Engineer: The target is an AA1-like domain-containing protein from Elsinoe.

Target sequence: MSWLLAICSLLATIQSCTAESTSMTSNPPDTSPSPTATLSAFTISNLTSFRPRARLTTKLRSRISFTFSDPTVPNGVDVATCELAWSSSADQYAYHVPDYTRCSNPFFGFRISNKTYNGPGTFRLNLQHAYQVNKSDSEWTTFFANLTLGPRRMRCSSTSKGTTCRQKTARLTAPITSSAP

Starting binder: SDEDEKEVASIRKKAAKVLENGSDEEVKEMMKEIRKALEKLMKKFQKAVEKNGDKDPGSGPSTKEEKELAFYMQLLFNVLDRLRELMAKRSQ

This is the structural model for those sequences.
Amino acid sequence: MSWLLAICSLLATIQSCTAESTSMTSNPPDTSPSPTATLSAFTISNLTSFRPRARLTTKLRSRISFTFSDPTVPNGVDVATCELAWSSSADQYAYHVPDYTRCSNPFFGFRISNKTYNGPGTFRLNLQHAYQVNKSDSEWTTFFANLTLGPRRMRCSSTSKGTTCRQKTARLTAPITSSAP
Amino acid sequence: SDEDEKEVASIRKKAAKVLENGSDEEVKEMMKEIRKALEKLMKKFQKAVEKNGDKDPGSGPSTKEEKELAFYMQLLFNVLDRLRELMAKRSQ
């Protein structure tokens, strides 16, 4: 059931803003070919999260979108756009989908960590990115990270339609904490 | 395509049985089979994206073919994640 929602939300995601920052602070991709070291972290940019007012939950959907970058891959930086929209409830339900949502490159995935959603600016993301560590093999590894969002990292504003929160800094980092095959 | 749909459905059915009562060896073999299917789907997805012409990098699936392939990969990642969790619990 919930997997159909992921497909339907693809159309809404492009509308969230273009991450058009005028300021150009791009880091060049790094990376020297060394194995992932203590700098192994995912980078999140352009994070935007919206929750409609309770009266509008039948007309508007909650949304999250962000750019997910993995600069730890060999030979450059992998990047995807991640997005999801879902029906808000007027009651106290937090968003909870146990499965990961796939991004524009399906080898990237995210979800809102169970029982952590406390509004559009306060929640924890679980993040994963899979790739072949050795290109001559068919095997790959998935790397996992978490990112906790709250008032230190998110700026929120409200209108008659709802509350929108955006990351305060150009990049947020999520250290990779584990991996699995 | 109909072939992709049937393959994905078959893998999900087999994975459900392995999740319920598969040995460690059966789980590992199922995970390998799923990863191989995901590689095939990713190659098709990359090809479909190239056929779609010049798109902004990182934009999401936009054609029917791209959306279908992304959906199949979503289904396979879900079962792969569940098998991975099972192996982690067994190794505790």
């Amino acid at each position: 059931m919930s997997w159909l929602l992921a497909i339907c939300s693809l159309l809404a995601t492009i509308q969230s803003c273009t991450a058009e920052s005028t300021s150009m602070t791009s880091n060049p991709p790094d990376t020297s070919p060394s194995p992932t070291a203590t700098l192994s972290a995912f980078t999140i940019s352009n994070l935007t999260s919206f929750r409609p007012r309770a009266r509008l939950t039948t007309k508007l959907r909650s949304r999250i979108s962000f750019t997910f970058s993995d600069p730890t891959v060999p030979n450059g930086v992998d990047v995807a756009t991640c997005e999801l929209a879902w029906s808000s409830s007027a009651d106290q339900y937090a968003y909870h989908v146990p499965d990961y949502t796939r991004c524009s490159n399906p080898f990237f995935g995210f979800r809102i960590s169970n029982k952590t959603y406390n509004g559009p600016g306060t929640f924890r993301l679980n993040l994963q990115h899979a790739y072949q560590v050795n290109k001559s093999d068919s095997e790959w590894t998935t790397f996992f990270a978490n990112l906790t969002l709250g008032p230190r990292r998110m700026r929120c504003s409200s209108t008659s339609k709802g509350t929108t929160c955006r990351q305060k800094t150009a990049r947020l980092t999520a250290p990779i904490t584990s991996s699995a095959p | 395509s109909d072939e992709d749909e049937k393959e994905v459905a078959s893998i999900r059915k087999k994975a459900a049985k392995v999740l319920e009562n598969g040995s460690d060896e059966e789980v590992k073999e199922m995970m390998k089979e799923i990863r191989k299917a995901l590689e095939k789907l990713m190659k098709k997805f990359q090809k479909a994206v190239e056929k779609n012409g010049d798109k902004d990098p990182g934009s999401g699936p936009s054609t029917k073919e791209e959306k279908e392939l992304a959906f199949y990969m979503q289904l396979l990642f879900n079962v792969l994640d569940r098998l991975r969790e099972l192996m982690a619990k067994r190794s505790q």

Analyst: All structures and binding effects here are computed, not measured, and may be mistaken.

Engineer: The first step is F77H, in the binder's third helix, where the phenylalanine rests against target R102. What happens?

Analyst: Computed binding drops sharply, and the model cannot place the binder reliably. Histidine is smaller and more polar, so it probably makes a poorer surface for the arginine to lie against.

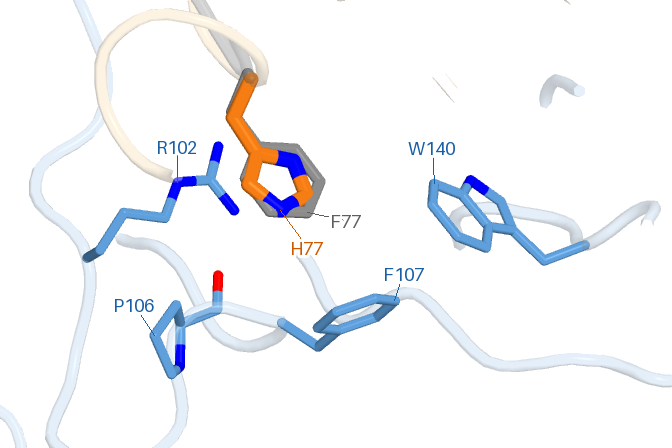
F77H overlaid on the parent's pose near target R102, P106, F107 and W140, with the old side chain gray, the new one orange and the target blue. Dashes in these pictures mark polar contacts in a single prediction; the text counts only contacts that most of the models share.

Engineer: What about G58N with N78I? The backbone of loop residue G58 hydrogen-bonds to target T81 and S104, and N78, in helix three, touches target D99.

Analyst: The pair makes a far poorer predicted binder, with no dependable placement. Isoleucine may suit the charged D99 badly, or the loop may miss glycine's flexibility; this step can't separate the two.

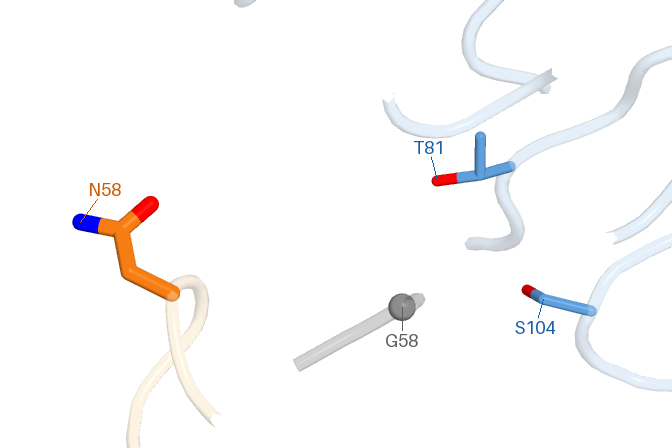
G58N overlaid on the parent's pose, beside target T81 and S104.

Engineer: M31I changes a helix-two methionine that only grazes target P181.

Analyst: Computed binding goes up, and this becomes the parent. Isoleucine also just grazes P181. Nearby, binder R35 gains a hydrogen bond to the backbone of target W140, and binder E39 trades target S138 for D137. Any benefit seems indirect, perhaps a small adjustment of the helix.

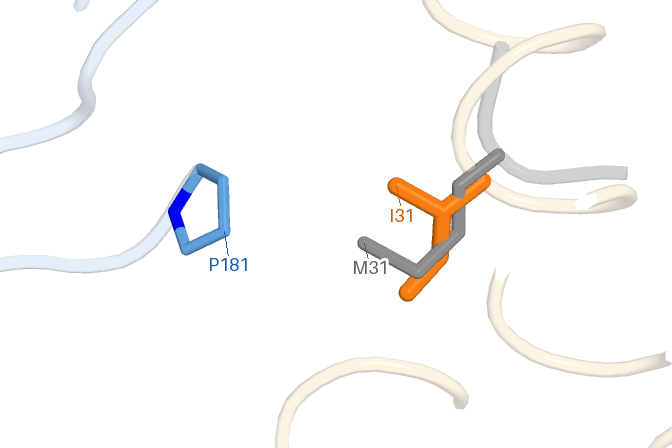
M31I beside target P181.

Engineer: Next come L38F and N78V. L38, in helix two, leans on target W140, and N78 meets target D99.

Analyst: By the model, this is much less likely to bind, and no trustworthy pose emerges. Phenylalanine could crowd W140, while valine removes a polar partner for D99 and fits helices poorly. Either could be responsible.

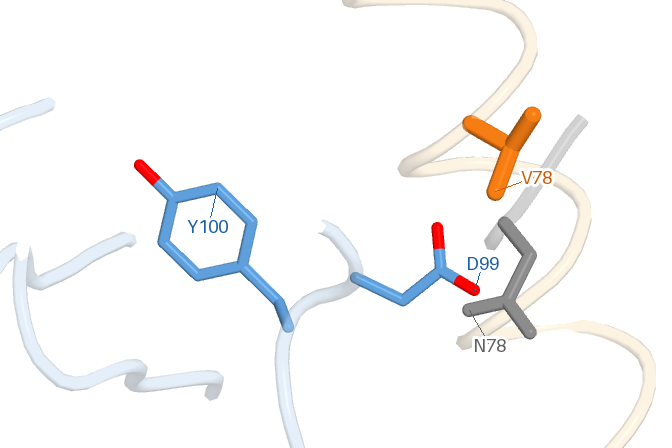
N78V overlaid on the parent's pose, near target D99 and Y100.

Engineer: And L38N with S59R? That replaces the leucine against target W140 and a loop serine that brushes target T81 and S104.

Analyst: It is far inferior by the score, and its placement is uncertain. Asparagine offers tryptophan little greasy surface, which may matter, but the bulky new arginine could also interfere.

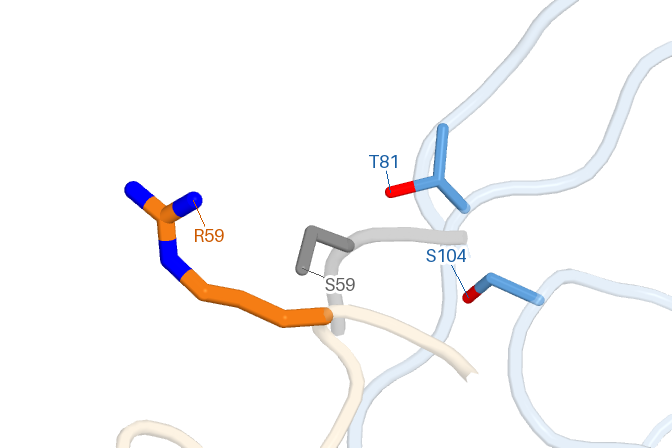
S59R near target T81 and S104.

Engineer: Take P61A and R82E. The loop proline sits against target S104, and R82, in helix three, forms a salt bridge with target D99.

Analyst: Computed binding goes down. The pose shifts, alanine keeps no steady contact, and binder G58 and Q74 lose hydrogen bonds to target S104 and R102. E82 puts negative charge beside D99, so repulsion is plausible, though losing the proline may contribute.

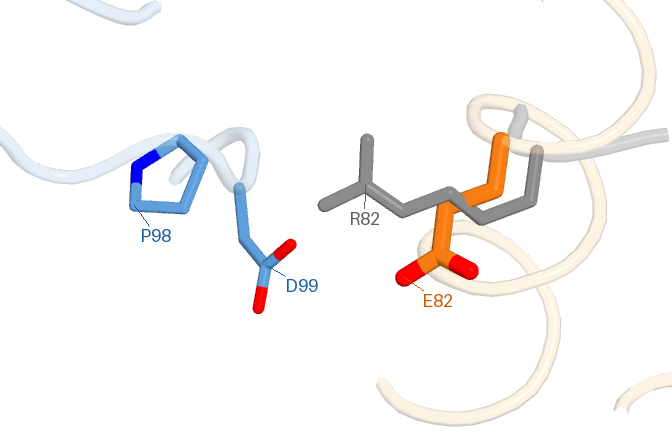
R82E near target P98 and D99.

Engineer: Now R35A with D81T. R35, in helix two, bonds to the backbone of target S138 and W140 and lies against W140 and P181. D81, in helix three, salt-bridges target R102 and hydrogen-bonds to Q128.

Analyst: The result is a much poorer predicted binder that the model can't dock with confidence. Alanine lacks arginine's reach and threonine lacks aspartate's charge, so both helices may lose their hold.

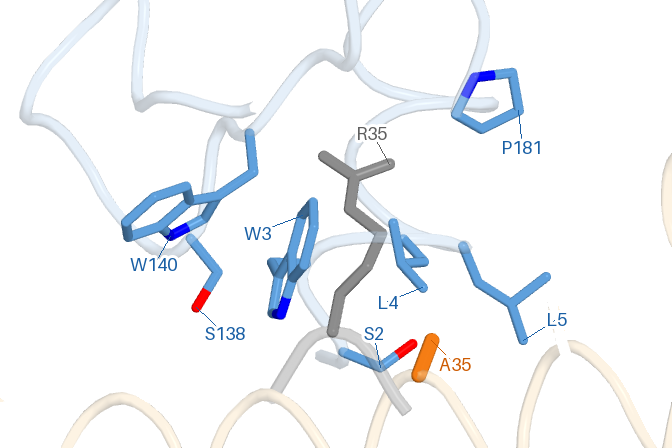
R35A with target residues including S138, W140 and P181.

Engineer: How about L38I with G58N? The leucine touches target W140, and the glycine backbone bonds to target T81 and S104.

Analyst: This one is superior by the score and becomes the parent. In a shifted pose, I38 reaches target F107 as well as W140, N58 rests on target V79, and binder L80 meets W140. Binder E39 loses its contacts with D137 and W140. Branched isoleucine may fit the aromatic patch better, though neither edit is isolated. Since N58 is tolerated here, N78I looks the likelier cause of that earlier drop.

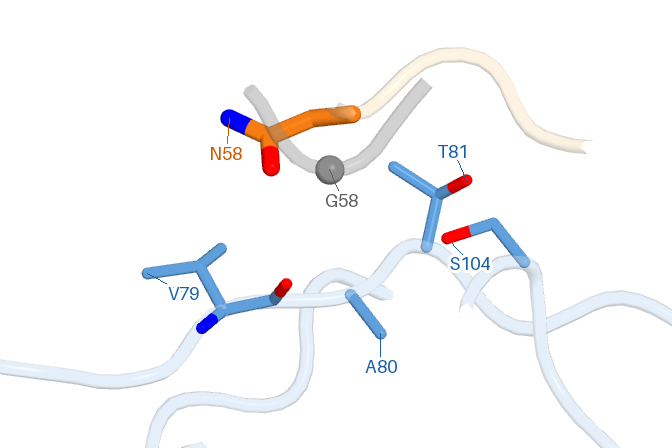
G58N near target V79, A80, T81 and S104.

Engineer: R84H alters a helix-three arginine that touches target T142 and A180 and hydrogen-bonds to T142 and the P181 backbone.

Analyst: Computed binding is about level, so the parent stays. Histidine keeps only the A180 contact, while binder E39 regains target W140. The arginine's hydrogen bonds seem dispensable.

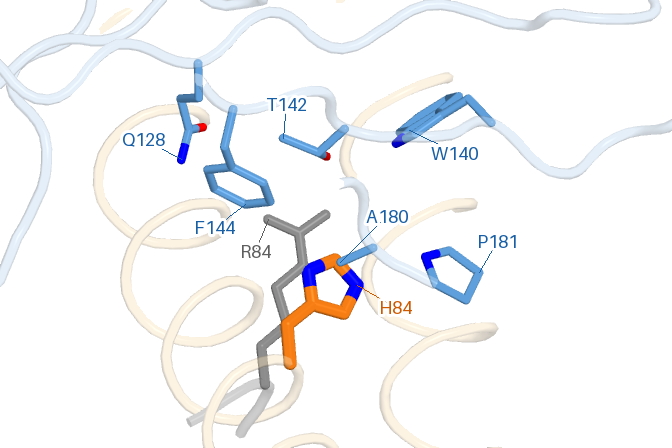
R84H among target residues including T142, F144, A180 and P181.

Engineer: What does N78L do alone, where the asparagine touches target D99?

Analyst: The design becomes far less likely to bind, by the model. It adopts a different pose, with leucine making no stable contact. Isoleucine and valine here also accompanied large drops, suggesting that this spot beside an aspartate needs a polar side chain.

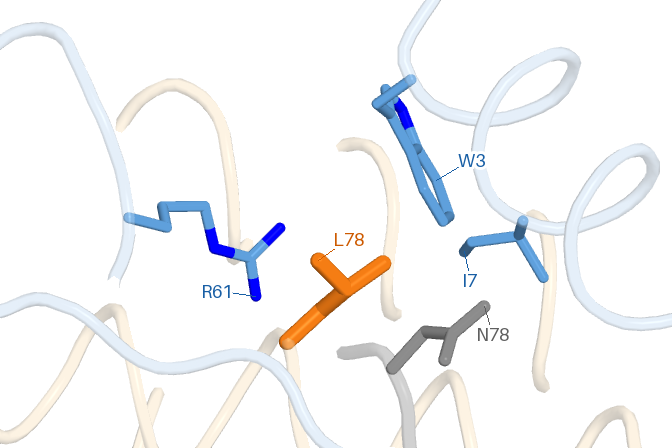
N78L with the parent overlaid on the new pose, near target W3, I7 and R61.

Engineer: Consider R35F with R84H. R35 lies against target W140 and P181 and bonds to the W140 backbone; R84 engages target T142, A180 and P181.

Analyst: Together they give a better predicted binder, which takes over as parent. The pose changes: F35 nestles against target F107, A130 and W140, and H84 against T142, F144 and A180. R84H alone made little difference, so the phenylalanine probably drives the gain by filling a hydrophobic patch, possibly helped by the histidine.

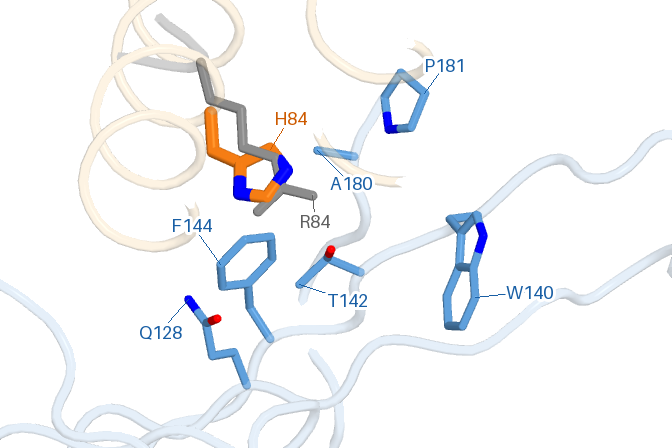
R84H with target residues including W140, T142, F144 and A180.

Engineer: M87T replaces a helix-three methionine resting on target P181.

Analyst: Computed binding falls steeply. Threonine only skims target A180 and the pose shifts, costing binder K32 its salt bridge with target E139 and binder E39 its hold on W140. Methionine's long nonpolar chain likely braces this end of the interface.

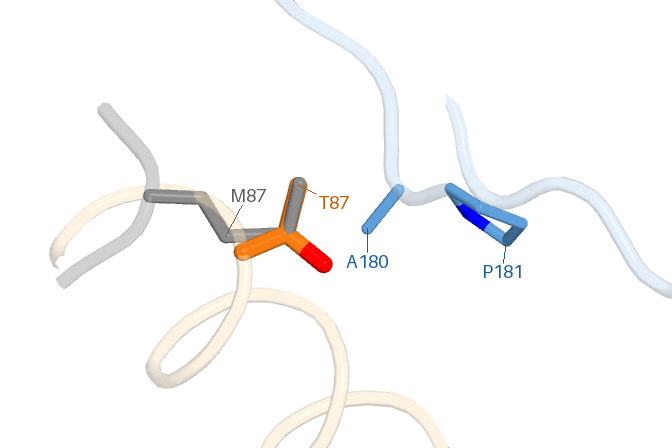
M87T beside target A180 and P181.

Engineer: What of E39Y and H84S? E39, in helix two, hydrogen-bonds to target Q132 and W140, while H84 contacts target T142, F144 and A180.

Analyst: By the score, that is greatly inferior. The binder shifts, tyrosine touches W140 without those hydrogen bonds, and serine hardly reaches F144 and A180. Lost polar pairing and lost bulk are both plausible causes.

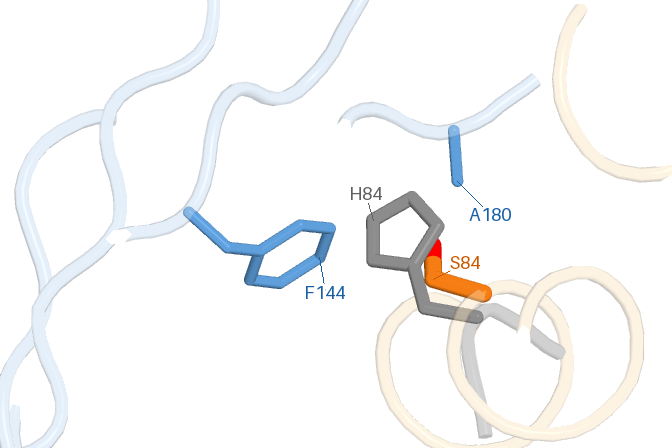
H84S with the parent overlaid on the new pose, near target F144 and A180.

Engineer: N58V and G60V are both in the loop. N58 now has no lasting contact, and G60 just brushes target W3.

Analyst: The predicted binder is neither better nor poorer, and the parent is kept. The pose shifts, with V58 grazing target S104 and V60 grazing Q15 and S16. These positions appear to contribute little.

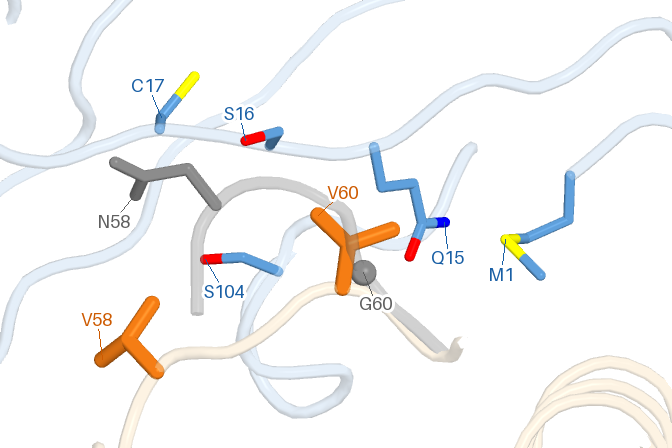
G60V and N58V with the parent overlaid on the new pose, near target residues including Q15, S16 and S104.

Engineer: Then P57S with F77S? The loop proline has no steady partner, while F77 lies against target R102, P106 and F107.

Analyst: The model finds binding much less likely and settles on no reliable pose. Given the F77H result, losing the phenyl ring is the leading suspect, although P57S may also loosen the loop.

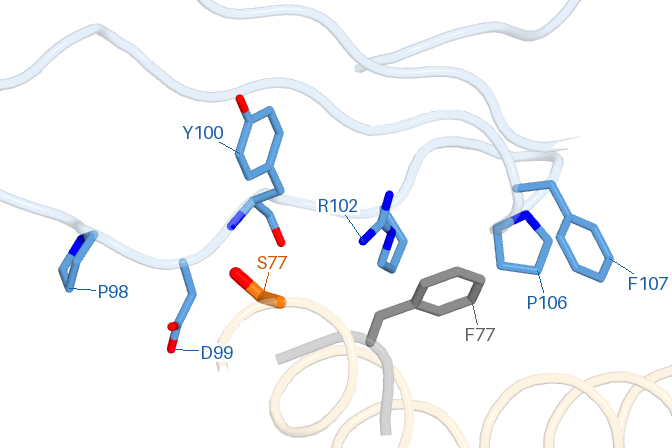
F77S overlaid on the parent's pose, near target residues including R102, P106 and F107.

Engineer: D81G and E85D are in helix three. D81 hydrogen-bonds to target Q128 and the Y100 backbone but sits near the like-charged D99. E85 salt-bridges target R111.

Analyst: Computed binding hardly moves, and the parent remains. Neither new residue holds a contact. As the pose shifts, binder M42 gains target F107 and binder H84 bonds to the P181 backbone. Those gains and relief of repulsion may offset the losses.

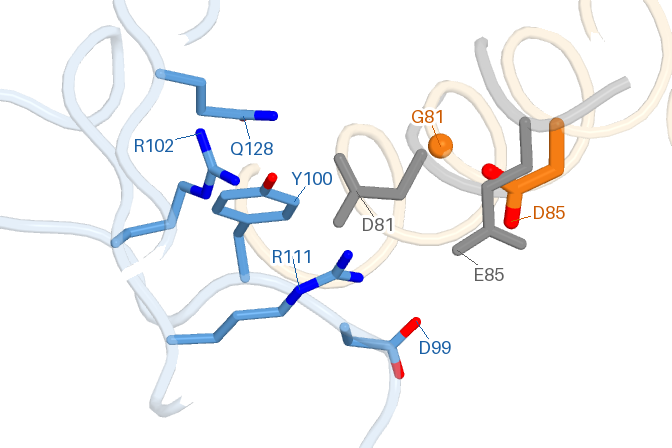
D81G and E85D near target D99, Y100, R102, R111 and Q128.

Engineer: And F35I with N58F? F35 touches target F107, A130 and W140; N58 has no steady contact.

Analyst: This is a far poorer predicted binder. The pose shifts and isoleucine keeps only W140, while F58 gains target V79 and T81. Binder H84 loses target T142, and binder D81 its bond to Y100. Losing the ring at 35 probably outweighs the new loop contacts, though the edits aren't separated.

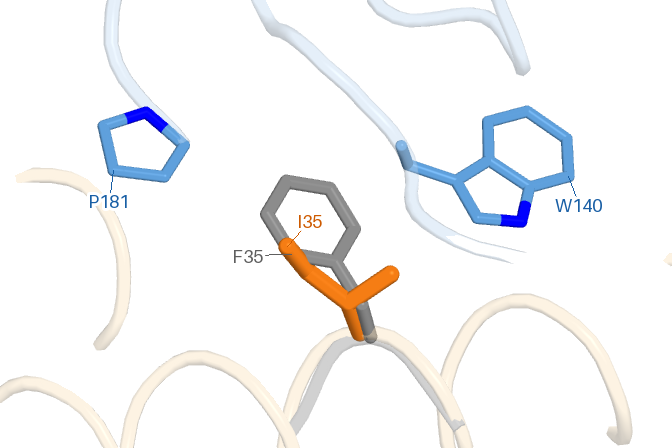
F35I with the parent overlaid on the new pose, near target W140 and P181.

Engineer: Which design is best overall?

Analyst: The one carrying M31I, R35F, L38I, G58N and R84H. It is far superior to the start by the score, with a confidently modelled interface.

Final binder: SDEDEKEVASIRKKAAKVLENGSDEEVKEMIKEIFKAIEKLMKKFQKAVEKNGDKDPNSGPSTKEEKELAFYMQLLFNVLDRLHELMAKRSQ

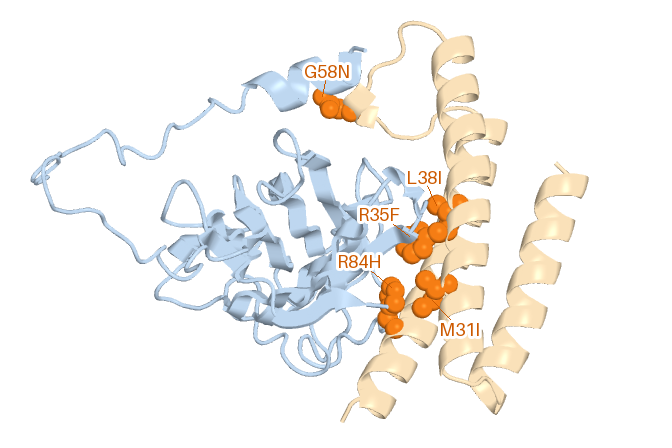
The final complex, with the target pale blue, the binder pale orange and the changed side chains as orange spheres.

Engineer: What does this target want from a binder?

Analyst: The predictions favor two helices covering target P106, F107 and W140 with nonpolar side chains: phenylalanine at binder positions 35 and 77, supported by I38, M42 and M73. They also favor methionine at 87 against target P181, and a sizeable residue at 84, histidine or arginine, near target T142 and A180.

Around that core they favor polar partners: binder N78 and R82 for target D99, and binder E39 for target Q132 and W140, though the evidence for 39 and 82 comes from paired edits. Binder positions 58 and 60 look permissive, as do 81 and 85 in the final pose. The predictions argue against greasy residues at 78, negative charge at 82, and smaller or more polar replacements at 35, 77 and 87.